# Changes to a nanobody against OmpA/MotB

The target was OmpA/MotB from Marinobacter sp. ELB17.

Target sequence: MLADALKSFPDHLISIQGHSDSRSIAPALQSLYPTNWELSASRAASAVRVLREAGIDPSRMQAVGFADARPLVKEIDTVSRRKNRRIEVLLYPSQFKIKAYRPGGREPAR

Starting nanobody (both chains are numbered sequentially): QVQLQESGGGLVQAGGSLRLSCAASGSNIKFAEVGWYRQAPGKQREFVAISVDGRTAYAGSVKGRFTISRDNAKNTVYLQMNSLEPEDTAVYYCNVFFLFSEYWGQGTQVTVSA

Modelled complex:
Amino acid sequence: MLADALKSFPDHLISIQGHSDSRSIAPALQSLYPTNWELSASRAASAVRVLREAGIDPSRMQAVGFADARPLVKEIDTVSRRKNRRIEVLLYPSQFKIKAYRPGGREPAR
Amino acid sequence: QVQLQESGGGLVQAGGSLRLSCAASGSNIKFAEVGWYRQAPGKQREFVAISVDGRTAYAGSVKGRFTISRDNAKNTVYLQMNSLEPEDTAVYYCNVFFLFSEYWGQGTQVTVSA
């Protein structure tokens, strides 16, 4: 199971990355998902919730939506669109954390 | 592996009601986006209803007549269809997005006679 595999790498951070195909959100659905950004981010978040229920430490995880901005294949038919509607899981060691910058923050005096 | 089994379709006269069920296995629908779509002969599959995170949305043509619900203990999604019209005649498909993938049932036929 994916959760068991992720537990085997406890020092890794986990990026859950959602992707959509290029079709616009149907008008009836726009109250829930105004754009593919919300759709893809929400699906990534649902996957995080599943993994948390399965015992993955939430501090290791992030949910990211890319909408249709990162297609895997050119969309020409139903099969190619299905390939782009996906969730990717990226693992990286925690020592590769990017230092956060906080706009408008002031460094404390020593 | 996620499997979906629809039931509850059939023949009904206009003005009648049906309740569709979709039993899921291999997923926990508590964490899933669940929905119903339909396809009439010669037409594209169209959105009917969705439920996610305690929120719902409906196609305009069914709003006020259809209600999506779920029973997480039974891992089952429902579509209550009231005030049925001949235009509601279609194959109805259960749809689930869970974890990494989208899943579809085989469909159940609903036929509404005048």

Every structure and binding outcome described here was computed, not measured.

## Step 1: F97N

Upon the F97N change in CDR3, the complex was predicted to form about as readily as with the starting design, the initial reference. The phenylalanine had rested against target R43 and I87, whereas asparagine only grazed R43. New contacts elsewhere, including binder F100 against target H19 and R43, may have compensated. F97 was retained.

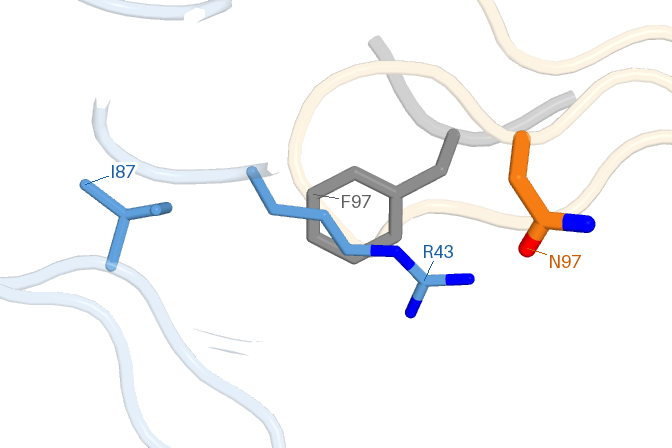
F97N near target R43 and I87, with the old side chain in gray, the new one in orange and target residues in blue. Dashes in these pictures mark polar contacts in a single prediction; the text follows the consensus of the predictions, so the two can differ.

## Step 2: L99Y

Predicted binding by the L99Y variant far surpassed that of the reference. Leucine at this CDR3 position had lain against target A47 and V50. Tyrosine kept both and also reached L51, so its larger ring probably covered more of this nonpolar stretch of helix. The variant became the new reference.

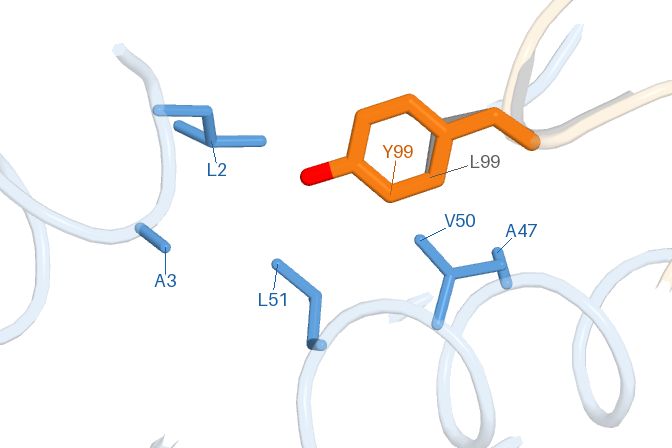
L99Y with target L2, A3, A47, V50 and L51.

## Step 3: A57E

Taken on its own, A57E in CDR2 appeared to disfavor binding in the model. Glutamate preserved alanine's contact with target L32 and added a hydrogen bond to S31, but binder E33 lost its packing against target Y33. The new bond may not have repaid the cost of placing a charge beside a leucine. A57 stayed.

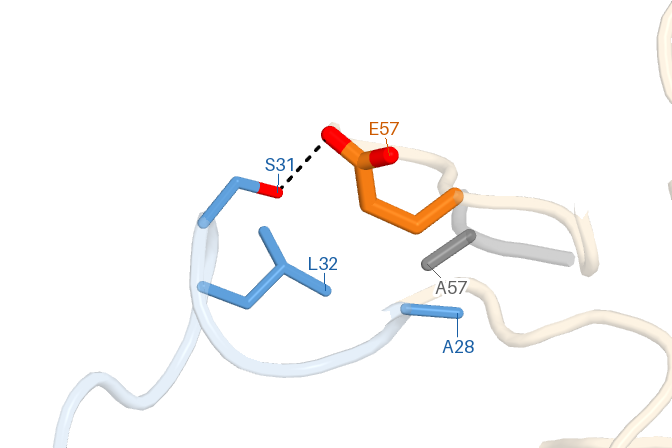
A57E with target A28, S31 and L32.

## Step 4: Y58K

With Y58K in place, the target was predicted to be engaged about as well as by the reference. Both tyrosine and lysine at this CDR2 position merely brushed target A28, which probably explains why such different chemistry mattered so little. The change was not kept.

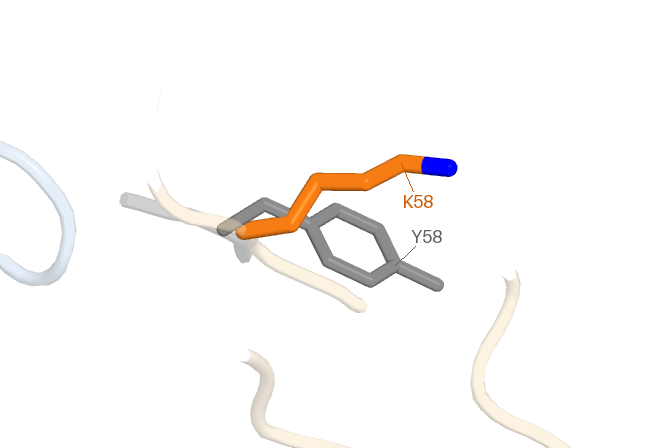
Y58K, with no target residue near enough to be drawn.

## Step 5: E33K

Were E33K adopted, the target would be held far more weakly, according to the prediction. Binder E33, in CDR1, had formed a salt bridge with target R43 while hydrogen bonding to and resting against target Y33. The lysine variant could not be placed reliably on the target, so its contacts are unknown. Charge reversal plausibly replaced attraction to R43 with repulsion. E33 remained.

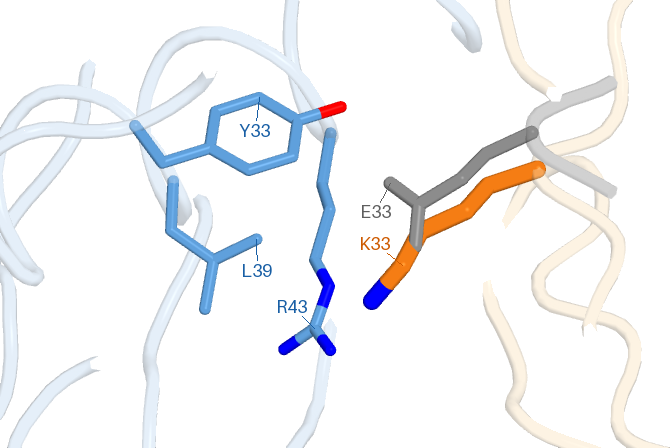
E33K with target Y33, L39 and R43.

## Step 6: F31S

Upon the F31S change in CDR1, the modelled complex formed less readily. The phenylalanine had lain across target R49, V50 and E53, while serine made no lasting contact. Binder F98 also lost its contact with target V50, and binder E33 its packing against target Y33. The ring therefore seemed both to cover the helix and to steady nearby contacts, and it was retained.

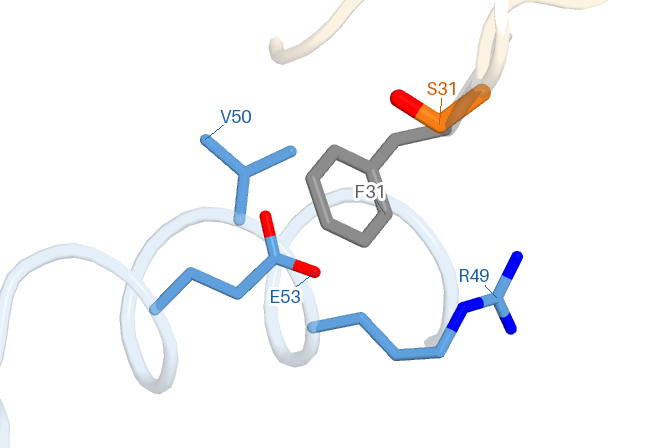
F31S with target R49, V50 and E53.

## Step 7: A57T

Predicted binding by the A57T variant trailed that of the reference. Threonine still touched target L32, and it added contact with L29 and a hydrogen bond to the backbone of A28. As with glutamate here, however, binder E33 no longer packed against target Y33. Both larger residues may have nudged the binder out of its preferred fit, so extra contacts need not mean improvement. Alanine was kept.

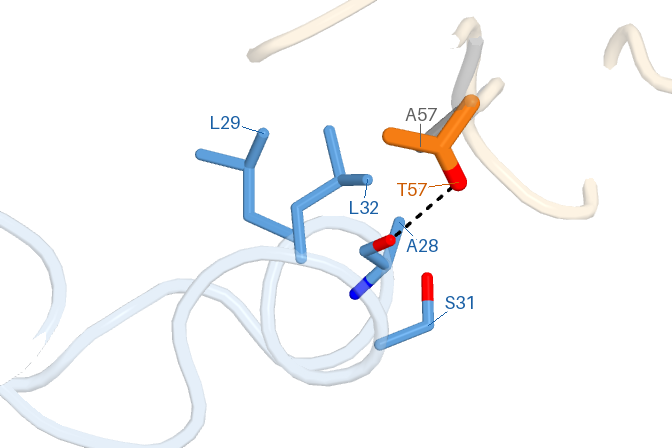
A57T with target A28, L29, S31 and L32.

## Step 8: F97Y

Taken on its own, F97Y was predicted to disfavor binding. Tyrosine kept phenylalanine's contact with target R43 but lost I87, and a new salt bridge between binder K30 and target E53 did not make up the difference. The added hydroxyl may have shifted the ring away from the isoleucine. The reference was unchanged.

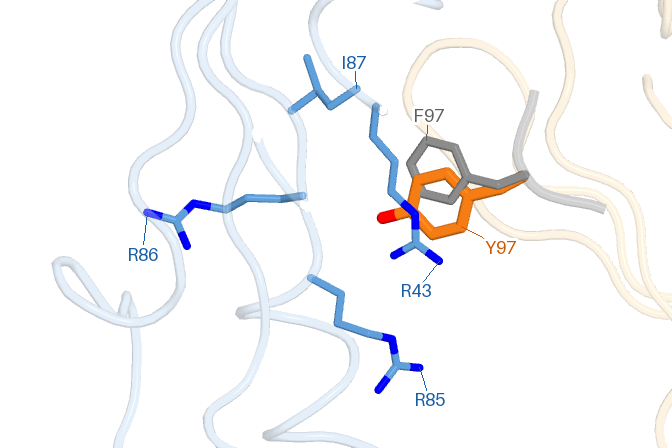
F97Y with target R43, R85, R86 and I87.

## Step 9: F100M

With F100M in CDR3, the modelled target was engaged about as well as by the reference. Phenylalanine had touched target L2, A47, I87 and V89, and methionine kept only the strand residues I87 and V89. Binder E33 also lost its packing against target Y33. A flexible nonpolar chain apparently served adequately here, but F100 stayed.

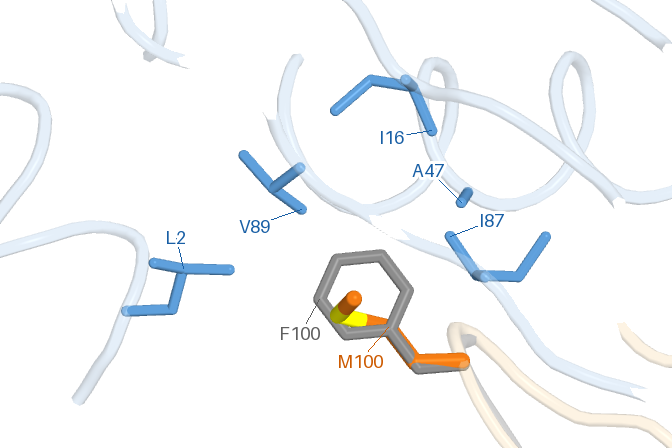
F100M with target L2, I16, A47, I87 and V89.

## Step 10: F97Q

Had F97Q been adopted, the predicted hold on the target would have been far weaker. Glutamine touched target R43 but not I87. Although binder K30 paired with target E53, CDR3 loosened more widely: F98 lost target V50, Y99 lost target L51, and E102 lost its salt bridge to target R85. F97, which was kept, may have helped position the loop.

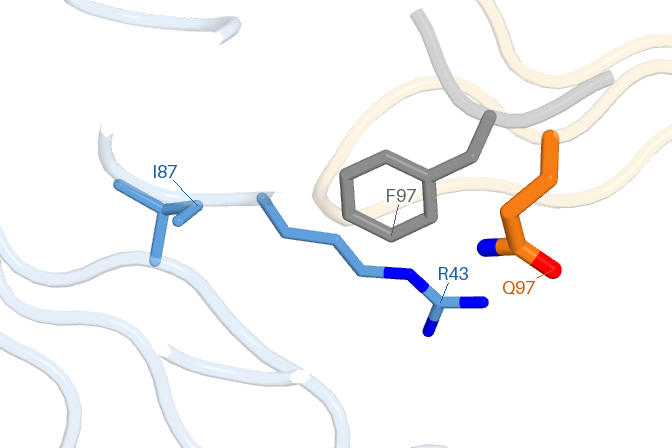
F97Q with target R43 and I87.

## Step 11: T56V

Upon the T56V change in CDR2, the complex was predicted to form about as readily. Threonine and valine are similar in shape, and each only skimmed target L32. Exchanging a hydroxyl for a methyl group probably counted for little at the rim of the interface. The change was left out.

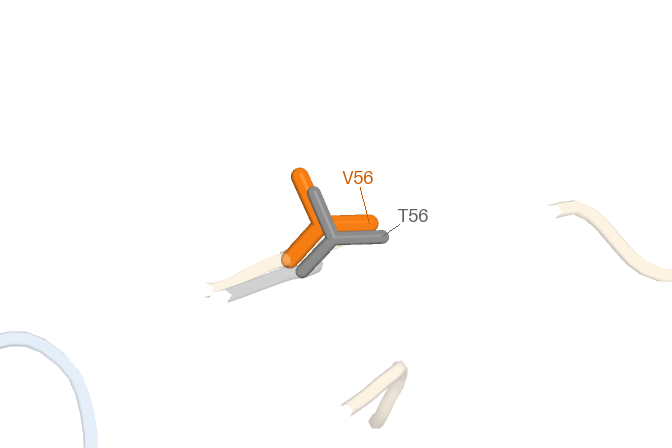
T56V, with no target residue close enough to appear.

## Step 12: F100Y

Computed binding by the F100Y variant fell short of the reference. Tyrosine maintained the contacts with target L2, I87 and V89 but lost A47. Methionine had also lost A47 without penalty, so the likelier cause was a polar hydroxyl among nonpolar side chains. F100 again remained.

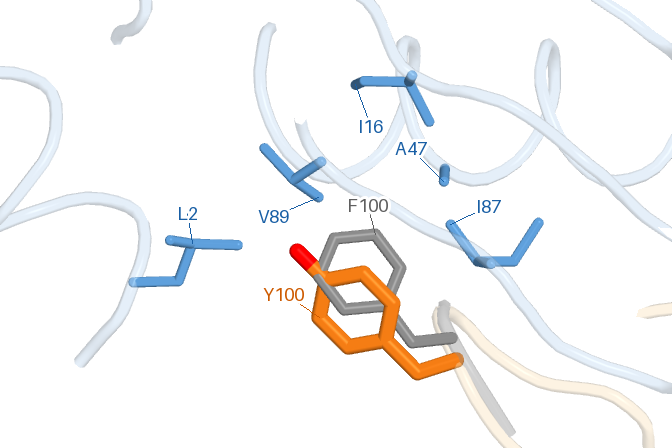
F100Y with target L2, I16, A47, I87 and V89.

## Step 13: F98I

Taken on its own, F98I in CDR3 appeared to disfavor binding in the prediction. Isoleucine failed to sustain the ring's contact with target V50, and binder Y99 lost target A47. Binder K30 gained a salt bridge to target E53, and the binder's F31 backbone a hydrogen bond to target S46. These apparently could not replace the packing of a broad ring, and F98 was not replaced.

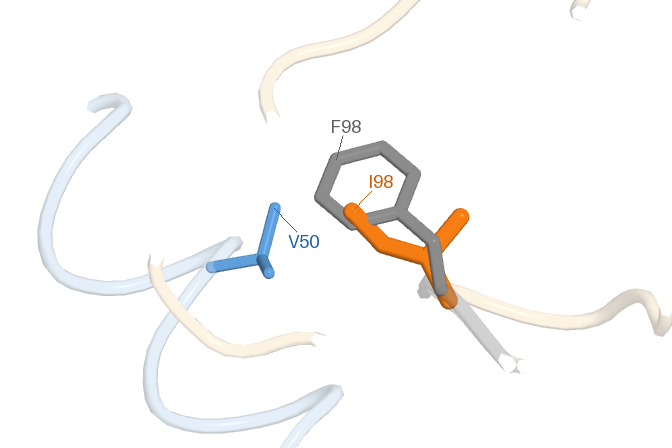
F98I with target V50.

## Step 14: F97S

With F97S in place, the target was predicted to be engaged far worse than by the reference. Serine held neither target R43 nor I87. As with glutamine, binder F98 and Y99 lost target V50 and L51, respectively, while binder K30 paired with target E53. F97 was kept, again seeming to support its neighbors. The contacts do not fully explain why asparagine had been tolerated, though that was before L99Y.

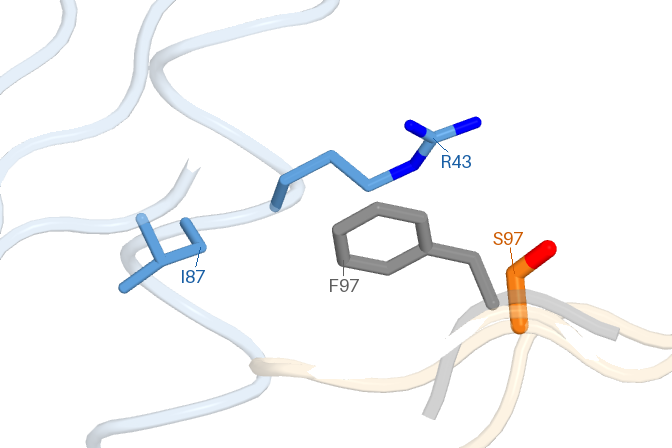
F97S with target R43 and I87.

## Step 15: V52L

Adopting V52L in CDR2 would, by prediction, have left the target held more weakly. Valine had lightly touched target L32 and Y33, whereas leucine lightly touched Y33, S42 and S46. Neither packed firmly, and these faint contacts offered no clear explanation. V52 stayed.

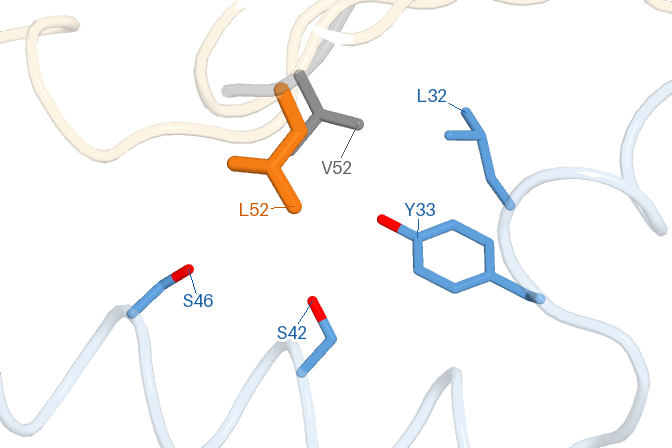
V52L with target L32, Y33, S42 and S46.

## Step 16: E33L

Upon the E33L change, the complex was predicted to form far less readily, and no dependable binding arrangement emerged. Leucine can provide neither glutamate's salt bridge to target R43 nor its hydrogen bond to target Y33. Since a neutral residue also fared badly, the lysine result probably reflected the loss of these interactions and not repulsion alone. Glutamate was retained.

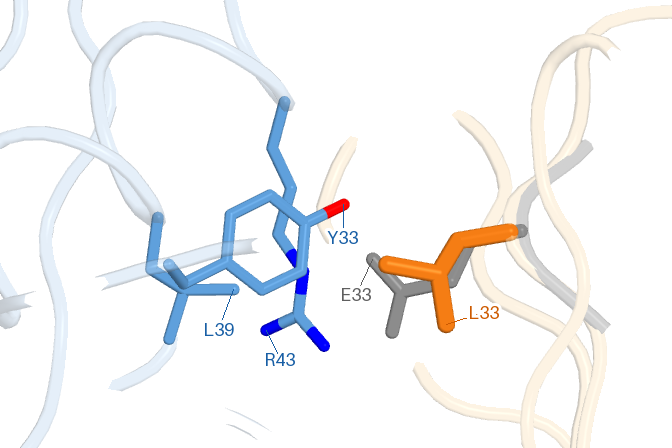
E33L laid onto the earlier design's pose, with target Y33, L39 and R43.

## Step 17: F98Y

Predicted binding by the F98Y variant surpassed that of the reference. Tyrosine rested against target V50 just as phenylalanine had, while binder E33 lost its packing against target Y33. The ring was preserved, but the contacts did not reveal why the hydroxyl helped. This variant, carrying L99Y and F98Y, became the reference.

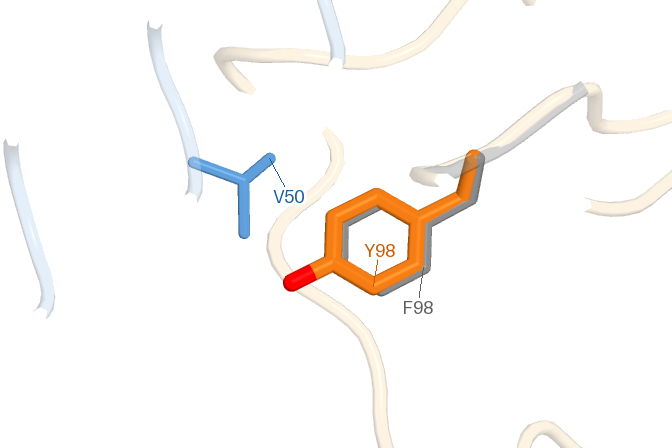
F98Y with target V50.

## Step 18: I50R

Taken on its own, I50R in CDR2 was predicted to favor binding. Isoleucine had touched target L29, and arginine's long chain reached both L29 and L32. Binder E33 gained packing against target R43, binder V52 settled against target Y33, and binder R55 hydrogen bonded to the target's L32 backbone.

This closer fit apparently outweighed the new positive charge near target R43 and the loss of the salt bridge between binder E102 and target R85. The change was carried into the reference.

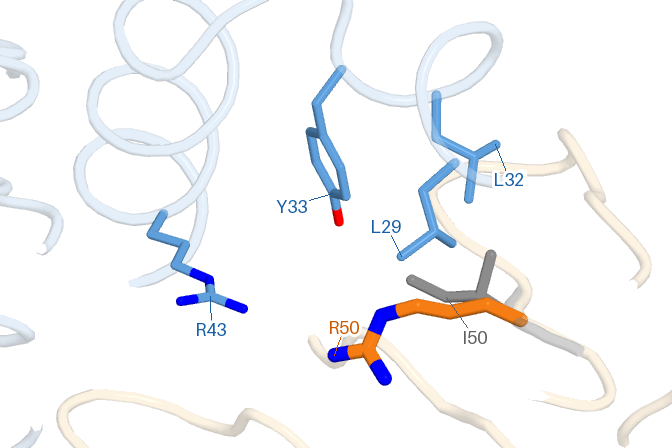
I50R with target L29, L32, Y33 and R43.

## Step 19: Y98L

With Y98L in place, the modelled target was engaged far worse than by the reference. Leucine only grazed target V50, where tyrosine had rested, and binder F100 lost target A47. New contacts from binder K30, V52 and A57 did not compensate. Together with the isoleucine result, this suggested that the position needed an aromatic ring and not just a nonpolar side chain. Y98 was kept.

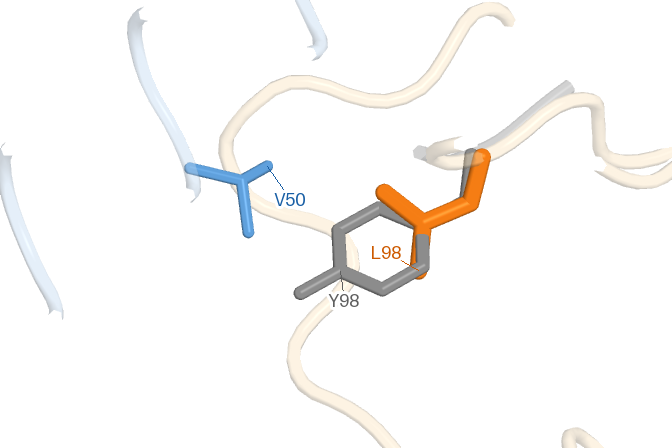
Y98L with target V50.

## The final design

The best design combined L99Y, F98Y and I50R. It was predicted to bind far better than the starting nanobody, and its interface was modelled with confidence.

Final sequence: QVQLQESGGGLVQAGGSLRLSCAASGSNIKFAEVGWYRQAPGKQREFVARSVDGRTAYAGSVKGRFTISRDNAKNTVYLQMNSLEPEDTAVYYCNVFYYFSEYWGQGTQVTVSA

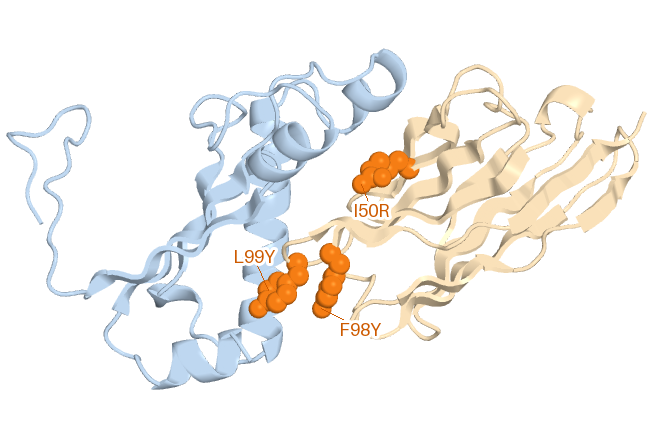
The whole final complex, with the target in pale blue, the binder in pale orange and side chains that differ from the start as orange spheres.

## What this target wants from a binder

The predictions favored aromatic cover for the target helix bearing A47, V50 and L51, supplied by phenylalanine at binder position 31 and tyrosines at 98 and 99. Beside these, phenylalanine was the preferred residue at 97, against target R43 and I87. Position 100 suited a nonpolar side chain, phenylalanine or methionine, facing target I87 and V89.

The main polar anchor appeared to be binder E33, paired with target R43 and Y33. Around target L29 and L32, the models favored a long arginine at binder position 50 and a small alanine at 57. Binder F47, D53 and R55 contacted target A28 and L29, R49, and L32, respectively, but were never varied. Positions 56 and 58 tolerated the changes tried.

The predictions argued against giving up E33, removing the ring at 31 or 98, enlarging 52 or 57, adding a hydroxyl to the ring at 97 or 100, and placing glutamine or serine at 97. A new hydrogen bond or salt bridge generally did not rescue a variant that had lost packing elsewhere.